The target is the molybdopterin synthase subunit MoaD from Cytophaga.

Target sequence: MKVHVFAALKDVMPAALELNATDIRTIRELKETLLLTYPDAVTLLNACRFSSEKEILPLEKEITDYENIFVIPPSSGG

Starting nanobody, numbered sequentially along the chain: QVQLQESGGGLVQAGGSLRLSCAAAGRTSSLSAMGWFRQAPGKEREFVGTMILSSGRTYYADSVKGRFIISRDNAKNTVYLQMNSLKPEDTAVYYCAALRYDYATGEYEPYWGQGTQVTVSS

In silico complex, binder last:
């Protein structure tokens, strides 16, 4: 499973990551793994949304079949 | 509002083993993950491994995979790092870290321990 991060997240973690999907079952577990792996990214990651190529994924979504997950920081409110 | 206390560090010969403990105290009912980092002199802090507390699933850095094992005591809010086949390059201060989920804000809060020294002699 590849995890892709955007915008300011690239300043505090790698822009793309390969993670073992057998150890990560849900978006929540992915988020918790990233938060502990990249502690400098915690503030941004708390505010991020997670997405497939097609849709925003809720925290409880099972992700064992996804090849790519995209981590999207919040946009400026407008 | 979470305090982490590491123990079990010390001096060990290369090829030996050590087991570190990290006990969590305070507002522990909402801990979601616990893990380990290390920092050698003059180097950046390095991720070692983490455990997701709801499932018990673990994830390790490649440099320690197969040699280090994270386990827990469910009753004590304690996680362990069993370090086997130790090498001089494993010498570092080892830090426990934890994530607490704050239901009021919907955000995770990280906490770190003070660290315990592990020294591996050749």
């Amino acid at each position: 499973m590849k995890v892709h991060v955007f915008a300011a997240l690239k300043d505090v973690m790698p822009a793309a990551l390969e993670l073992n999907a057998t150890d990560i079952r849900t978006i929540r577990e992915l988020k918790e793994t990233l938060l502990l792996t990249y502690p400098d990214a915690v503030t941004l990651l708390n505010a991020c949304r997670f997405s497939s190529e097609k849709e925003i994924l809720p925290l409880e979504k099972e992700i064992t079949d996804y090849e790519n997950i995209f981590v999207i920081p919040p946009s400026s409110g407008g | 509002q979470v305090q982490l206390q590491e123990s079990g560090g010390g001096l060990v010969q290369a090829g030996g083993s050590l087991r570190l403990s990290c006990a969590a105290a305070g507002r522990t009912s909402s801990l979601s993950a616990m893990g380990w980092f290390r920092q050698a002199p003059g180097k950046e802090r390095e991720f070692v491994g983490t455990m997701i507390l709801s499932s018990g699933r673990t994830y390790y850095a490649d440099s320690v995979k197969g040699r280090f094992i994270i386990s827990r005591d469910n009753a004590k809010n304690t996680v362990y790092l069993q370090m086997n086949s130790l090498k001089p390059e494993d010498t570092a201060v080892y830090y426990c870290a934890a994530l607490r989920y704050d239901y009021a804000t919907g955000e995770y809060e990280p906490y770190w321990g003070q660290g315990t020294q592990v020294t591996v002699s050749s």

The structures and binding effects described here all come from computation, and none has been measured in a laboratory.

The first step is Leu99Phe, in the binder's CDR3, where the leucine rests against the target's helical residues Glu32, Leu35 and Leu36. Should it be adopted, the target is predicted to be held more weakly. The variant cannot be placed reliably on the target, so its contacts are unknown, though a rigid ring may be too bulky here. The starting design remains the incumbent.

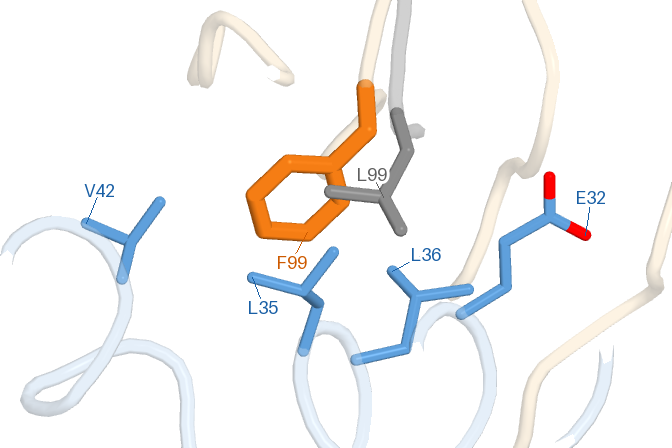
Leu99Phe beside target Glu32, Leu35, Leu36 and Val42, with the old side chain gray, the new one orange and the target's residues blue. Each close-up shows one of several predicted models, with close polar atoms joined by dashes; the description keeps to bonds found in a majority of the models.

Next comes Pro110Leu, also in CDR3, where the proline touches target Val42. Per the model, it probably enhances recognition of the target. Leucine keeps Val42 and reaches target Pro39, although binder Ala33 loses touch with target Leu36. The longer side chain likely covers more of this nonpolar patch, and the variant becomes the incumbent.

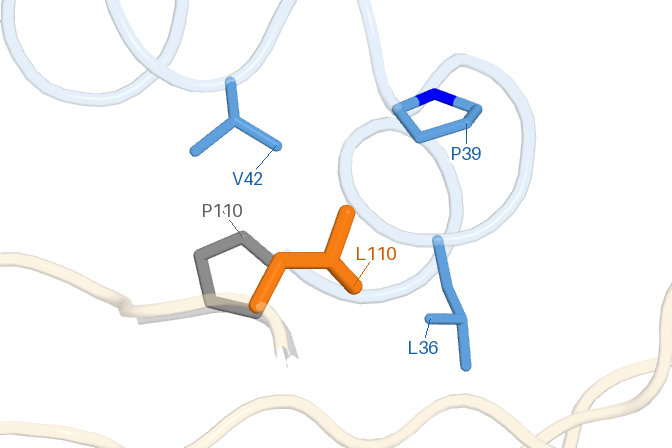
Pro110Leu with target Leu36, Pro39 and Val42.

Tyr59Phe removes the hydroxyl from a CDR2 ring lying against target Leu19 and Thr33. Once it is made, the modelled interaction is about as strong as the incumbent's. Phenylalanine meets the same residues, suggesting that the ring does the work. Tyr59 stays.

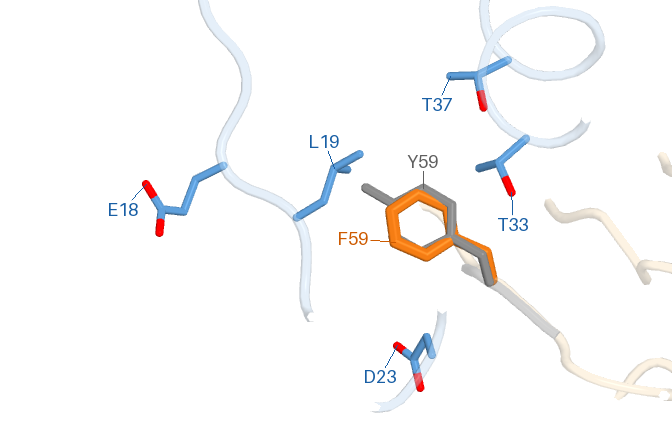
Tyr59Phe with target Glu18, Leu19, Asp23, Thr33 and Thr37.

Arg57Lys + Leu110Ala changes CDR2 and CDR3 together. Arg57 forms a salt bridge with target Glu29 and leans on Asp23 and the like-charged Arg25, while Leu110 covers target Pro39 and Val42. In predicted binding, the incumbent has a large advantage and is kept. Lysine loses the salt bridge and packing yet remains near Arg25, and alanine only grazes Val42. Either loss could matter, and this step cannot separate them.

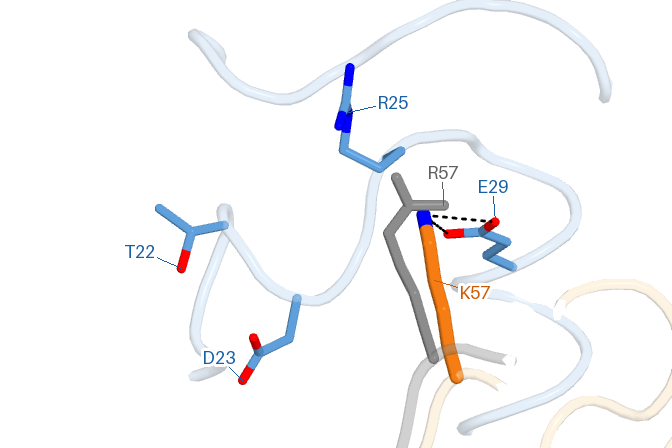
Arg57Lys with target Thr22, Asp23, Arg25 and Glu29.

Arg57Tyr replaces the same arginine, with its mix of attraction to target Glu29 and repulsion from Arg25. In silico, it should raise affinity. Tyrosine gives up the salt bridge and lies against target Asp23 and Ile24. A neutral ring probably suits this spot because it supplies packing without bringing positive charges together. The variant is the new incumbent.

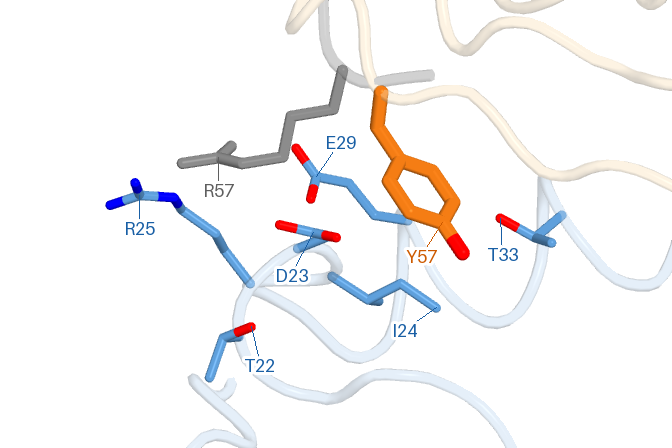
Arg57Tyr with target Thr22, Asp23, Ile24, Arg25, Glu29 and Thr33.

Tyr108Asn alters a CDR3 residue that hydrogen-bonds to target Arg28 and Glu32, lies along Lys31, Glu32 and Leu35, and makes a backbone hydrogen bond with Asn46. The computed outcome for engagement of the target is a large loss. Asparagine retains only the Leu35 contact and the backbone bond. It appears too short to replace either the ring's broad surface or the hydroxyl at its tip, so Tyr108 stays.

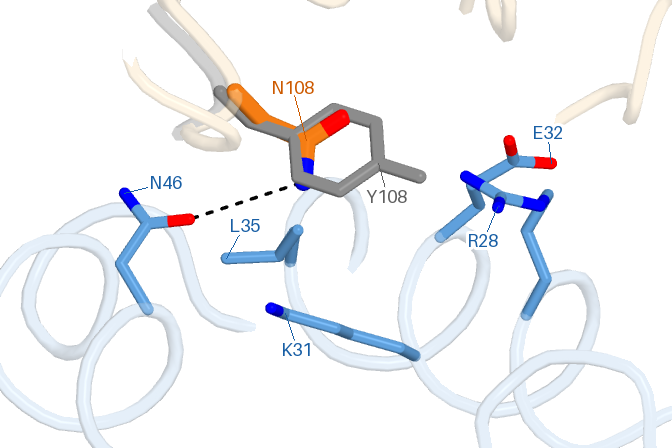
Tyr108Asn with target Arg28, Lys31, Glu32, Leu35 and Asn46.

Ser54Gly removes a CDR2 side chain that just brushes target Glu29. With this substitution, the target is expected to be held about equally tightly. Glycine makes no lasting contact, and the serine's light touch seems to be worth little. The incumbent is unchanged.

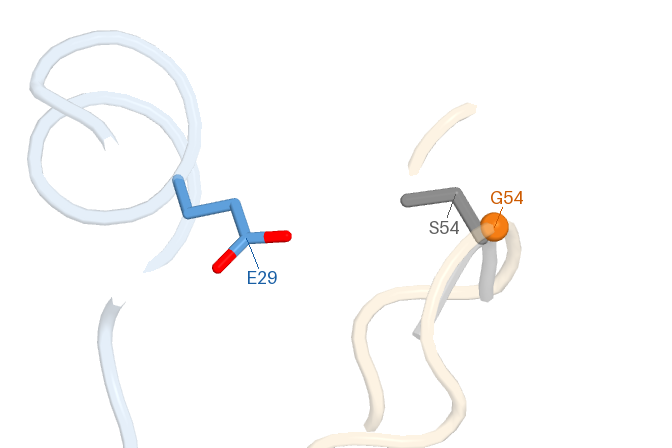
Ser54Gly with target Glu29.

Ala97Asn enlarges a residue at the base of CDR3 that has only marginal contact with target Leu36. Per the model, it probably leaves recognition intact. Asparagine settles against Leu36, and binder Ala33 regains contact with that leucine. A polar amide may earn little against a nonpolar side chain, and the substitution is not carried forward.

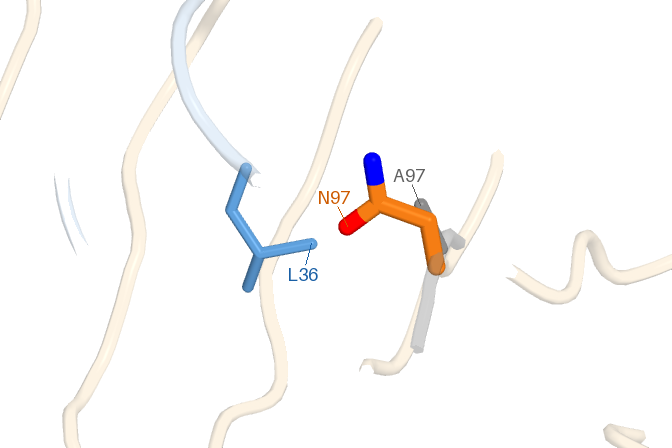
Ala97Asn with target Leu36.

Ala97Lys puts a longer, charged residue in place of the same alanine at the edge of target Leu36. Once it is made, the predicted interaction is undermined. Lysine touches Leu36 and hydrogen-bonds to its backbone, so the contacts alone do not explain the result. Partly burying a charge may cost more than the bond returns. Ala97 stays.

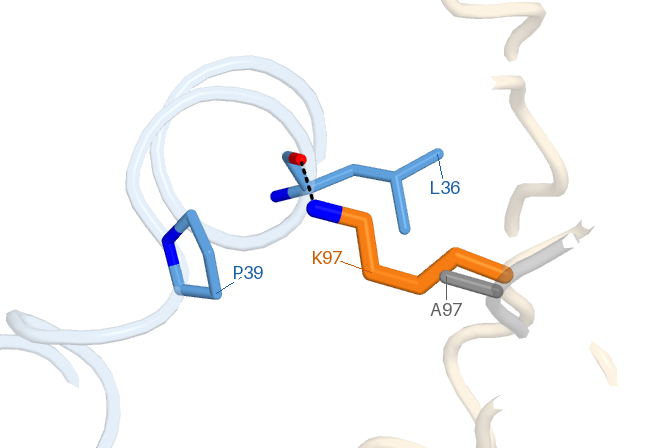
Ala97Lys with target Leu36 and Pro39.

Tyr57Arg + Tyr101Arg replaces the ring on target Asp23 and Ile24 along with a CDR3 tyrosine that skims target Arg28. The computed comparison favors the incumbent, which is retained. Arg57 recovers its salt bridge with Glu29, and binder Ala33 and Phe47 pick up target Leu36, but Arg57 now sits near target Arg25 and Arg101 near target Arg28. Repulsion is a plausible cause. Arginine has already fared worse than tyrosine at 57, so the share due to Arg101 is unknown.

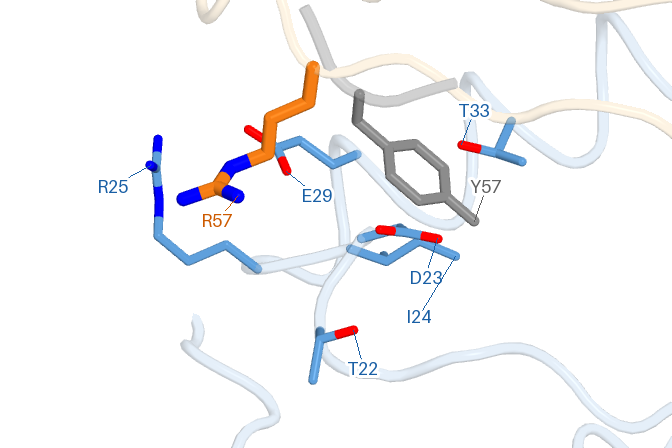
Tyr57Arg with target Thr22, Asp23, Ile24, Arg25, Glu29 and Thr33.

Tyr101Leu + Tyr108Arg exchanges two CDR3 tyrosines, the first hardly meeting target Arg28 and the second engaging Arg28, Lys31, Glu32, Leu35 and Asn46. In silico, the pair should lower affinity sharply. No dependable arrangement of the complex emerges. Losing Tyr108 is the natural suspect, given the asparagine result and the positive charges on target Arg28 and Lys31, but Leu101 may contribute. Both tyrosines stay.

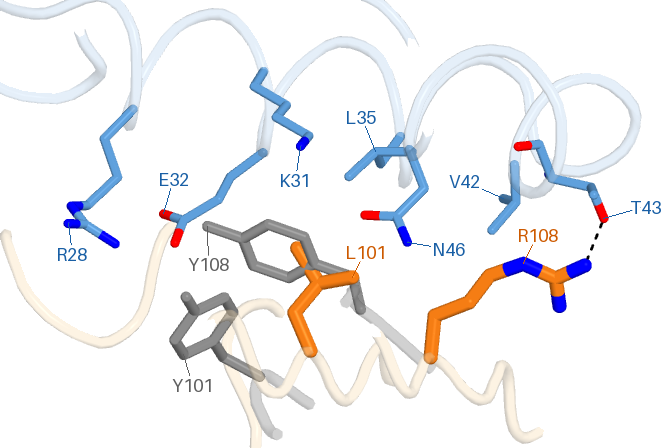
Tyr101Leu + Tyr108Arg with target Arg28, Lys31, Glu32, Leu35, Val42, Thr43 and Asn46.

Ile52Leu + Leu110Ile swaps isomers at two sites: CDR2's Ile52 touches target Glu32, and Leu110 touches target Pro39 and Val42. The predicted outcome for engagement is an improvement. Leu52 adds target Glu29 and Ile110 adds target Leu36. Elsewhere, binder Ser32 gains a hydrogen bond to Glu32, while binder Thr50 leaves Leu36. With size and charge unchanged, a better fit of shapes is the likely reason, though neither substitution can be credited alone. Both enter the incumbent.

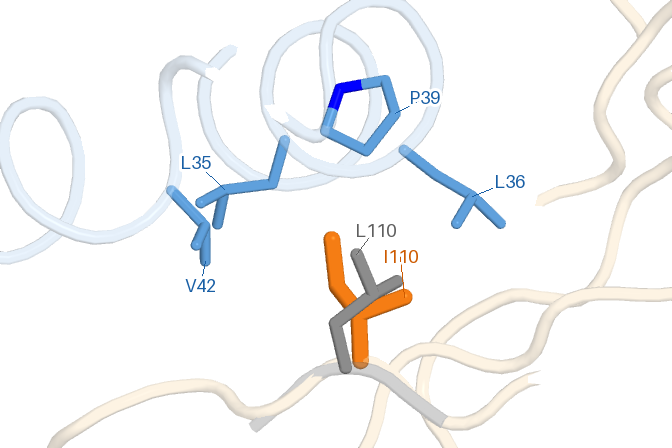
Leu110Ile with target Leu35, Leu36, Pro39 and Val42.

Ile110Glu places an acid where isoleucine spans target Leu36, Pro39 and Val42. Should it be adopted, the model expects the target to be held more weakly. Glutamate keeps Pro39 and Val42 but misses Leu36, which also loses binder Leu99 and regains binder Thr50. A carboxylate is probably costly to strip of water against so nonpolar a patch. Ile110 stays.

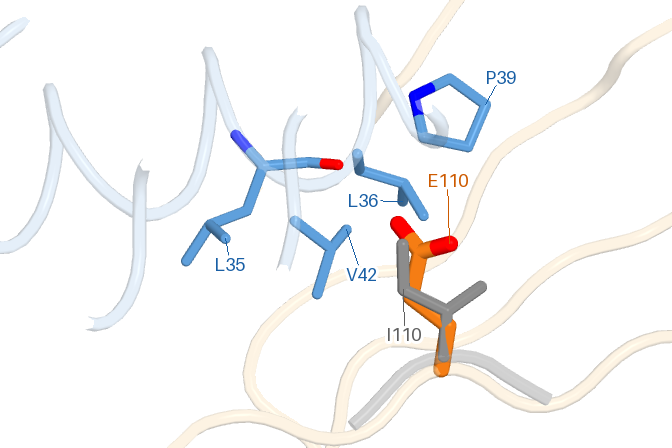
Ile110Glu with target Leu35, Leu36, Pro39 and Val42.

Tyr57Phe takes the hydroxyl off the ring that meets target Asp23 and Ile24. Per the model, recognition is probably left intact. Phenylalanine keeps both contacts, which suggests that tyrosine's advantage over arginine lies in its uncharged ring. The incumbent keeps Tyr57.

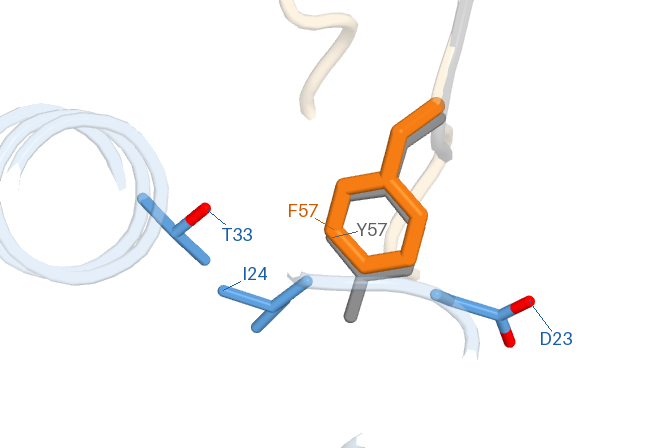
Tyr57Phe with target Asp23, Ile24 and Thr33.

Leu52Pro replaces the side chain lying across target Glu29 and Glu32. Once it is made, the computed interaction weakens. Proline only grazes those residues and Thr33, and binder Ser32 loses its hydrogen bond to Glu32, although binder Phe37 and Thr50 gain contact with target Leu36. Proline likely lacks the reach and may also distort CDR2. Leu52 stays.

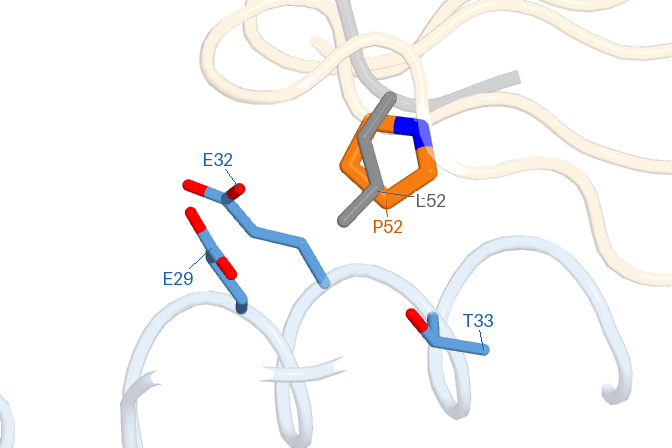
Leu52Pro with target Glu29, Glu32 and Thr33.

Ser54Asp + Tyr57Phe changes the serine beside target Glu29 and the ring on target Asp23 and Ile24. Against the incumbent, predicted binding is roughly a tie. Aspartate finds no steady partner, while phenylalanine keeps the ring's contacts and adds target Thr33. Since Tyr57Phe alone is neutral, position 54 appears to tolerate even a negative charge. Neither substitution is kept.

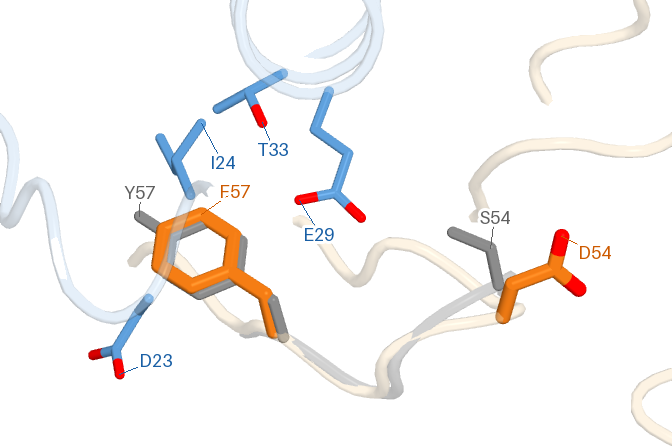
Ser54Asp + Tyr57Phe with target Asp23, Ile24, Glu29 and Thr33.

Ile110Met offers an unbranched side chain to the isoleucine's partners, target Leu36, Pro39 and Val42. In silico, it should lower affinity. Methionine misses Val42, binder Leu99 gives way to Phe37 and Thr50 on target Leu36, and the bond from binder Ser32 to target Glu32 disappears. Being nonpolar is apparently not enough, and a compact, branched shape may fit better. Ile110 stays.

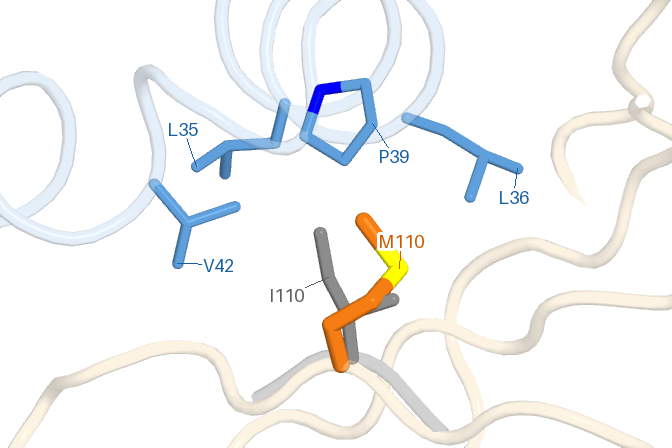
Ile110Met with target Leu35, Leu36, Pro39 and Val42.

Leu52Gln + Tyr101Ile replaces the leucine on target Glu29 and Glu32 and the tyrosine at the fringe of target Arg28. The modelled outcome for engagement is a loss. Glutamine touches Glu29 and hydrogen-bonds to its backbone and to target Thr33, but leaves Glu32, as does the bond from binder Ser32. Binder Thr50 returns to target Leu36, and Ile101 remains peripheral. The new bonds may not repay the losses at Glu32, though an effect of Ile101 cannot be excluded. The incumbent stands.

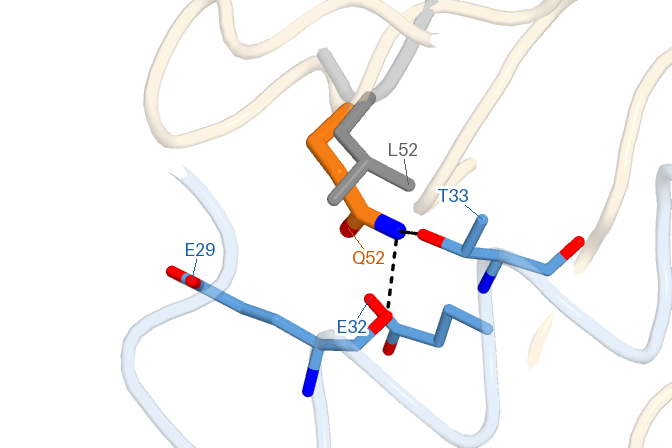
Leu52Gln with target Glu29, Glu32 and Thr33.

Ser54Ala removes the hydroxyl from the serine that brushes target Glu29. With it, the target is predicted to be held about as tightly as before. Alanine has no persistent contact, in keeping with glycine and aspartate here, and Ser54 stays.

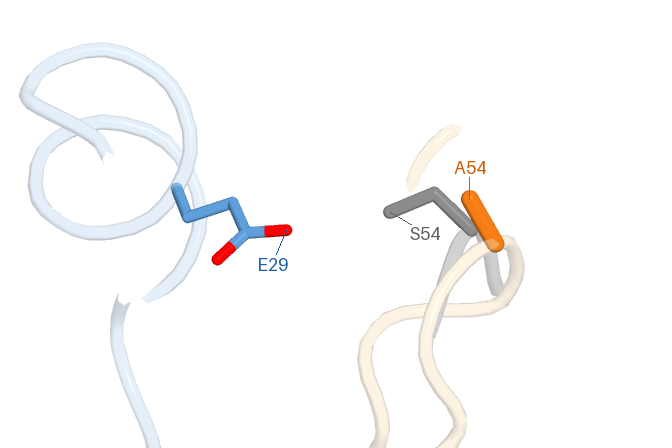
Ser54Ala with target Glu29.

The best design overall carries Ile52Leu + Arg57Tyr + Pro110Ile. It is predicted to bind far better than the starting nanobody, and its interface is modelled with confidence.

Final sequence: QVQLQESGGGLVQAGGSLRLSCAAAGRTSSLSAMGWFRQAPGKEREFVGTMLLSSGYTYYADSVKGRFIISRDNAKNTVYLQMNSLKPEDTAVYYCAALRYDYATGEYEIYWGQGTQVTVSS

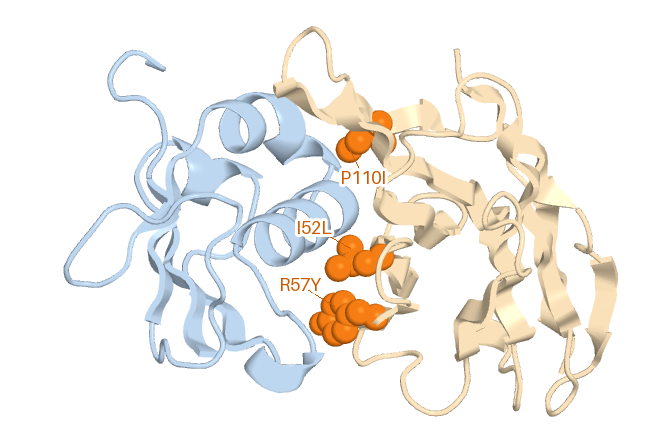
The whole final complex, with the target pale blue, the binder pale orange and the side chains that differ from the start as orange spheres.

For this largely helical face of MoaD, the predictions favor close packing by uncharged side chains. In CDR3, they favor tyrosine at 108, whose ring lies along target Lys31, Glu32 and Leu35 while it hydrogen-bonds to Arg28 and Glu32. They also favor leucine at 99, against target Glu32, Leu35 and Leu36, and a branched aliphatic residue at 110, with isoleucine spanning target Leu36, Pro39 and Val42. The binder's Phe37, Phe47, Glu107 and Trp112 add contacts with target Pro39, Thr37 and Asn46, but their importance is untested.

In CDR2, the predictions favor leucine at 52, across target Glu29 and Glu32, with CDR1's Ser32 bonding to Glu32 nearby. Positions 57 and 59 take aromatic rings, tyrosine and phenylalanine serving about equally, facing target Asp23 and Ile24 from 57 and Leu19 and Thr33 from 59. Position 54 seems largely free to vary.

The predictions argue against a shortened side chain at 108, phenylalanine at 99, proline at 52, glutamate or methionine at 110, and lysine at 97. They also discourage positive charge near target Arg25 and, less certainly, Arg28. An extra hydrogen bond or salt bridge does not by itself improve predicted binding here, especially when it displaces good packing.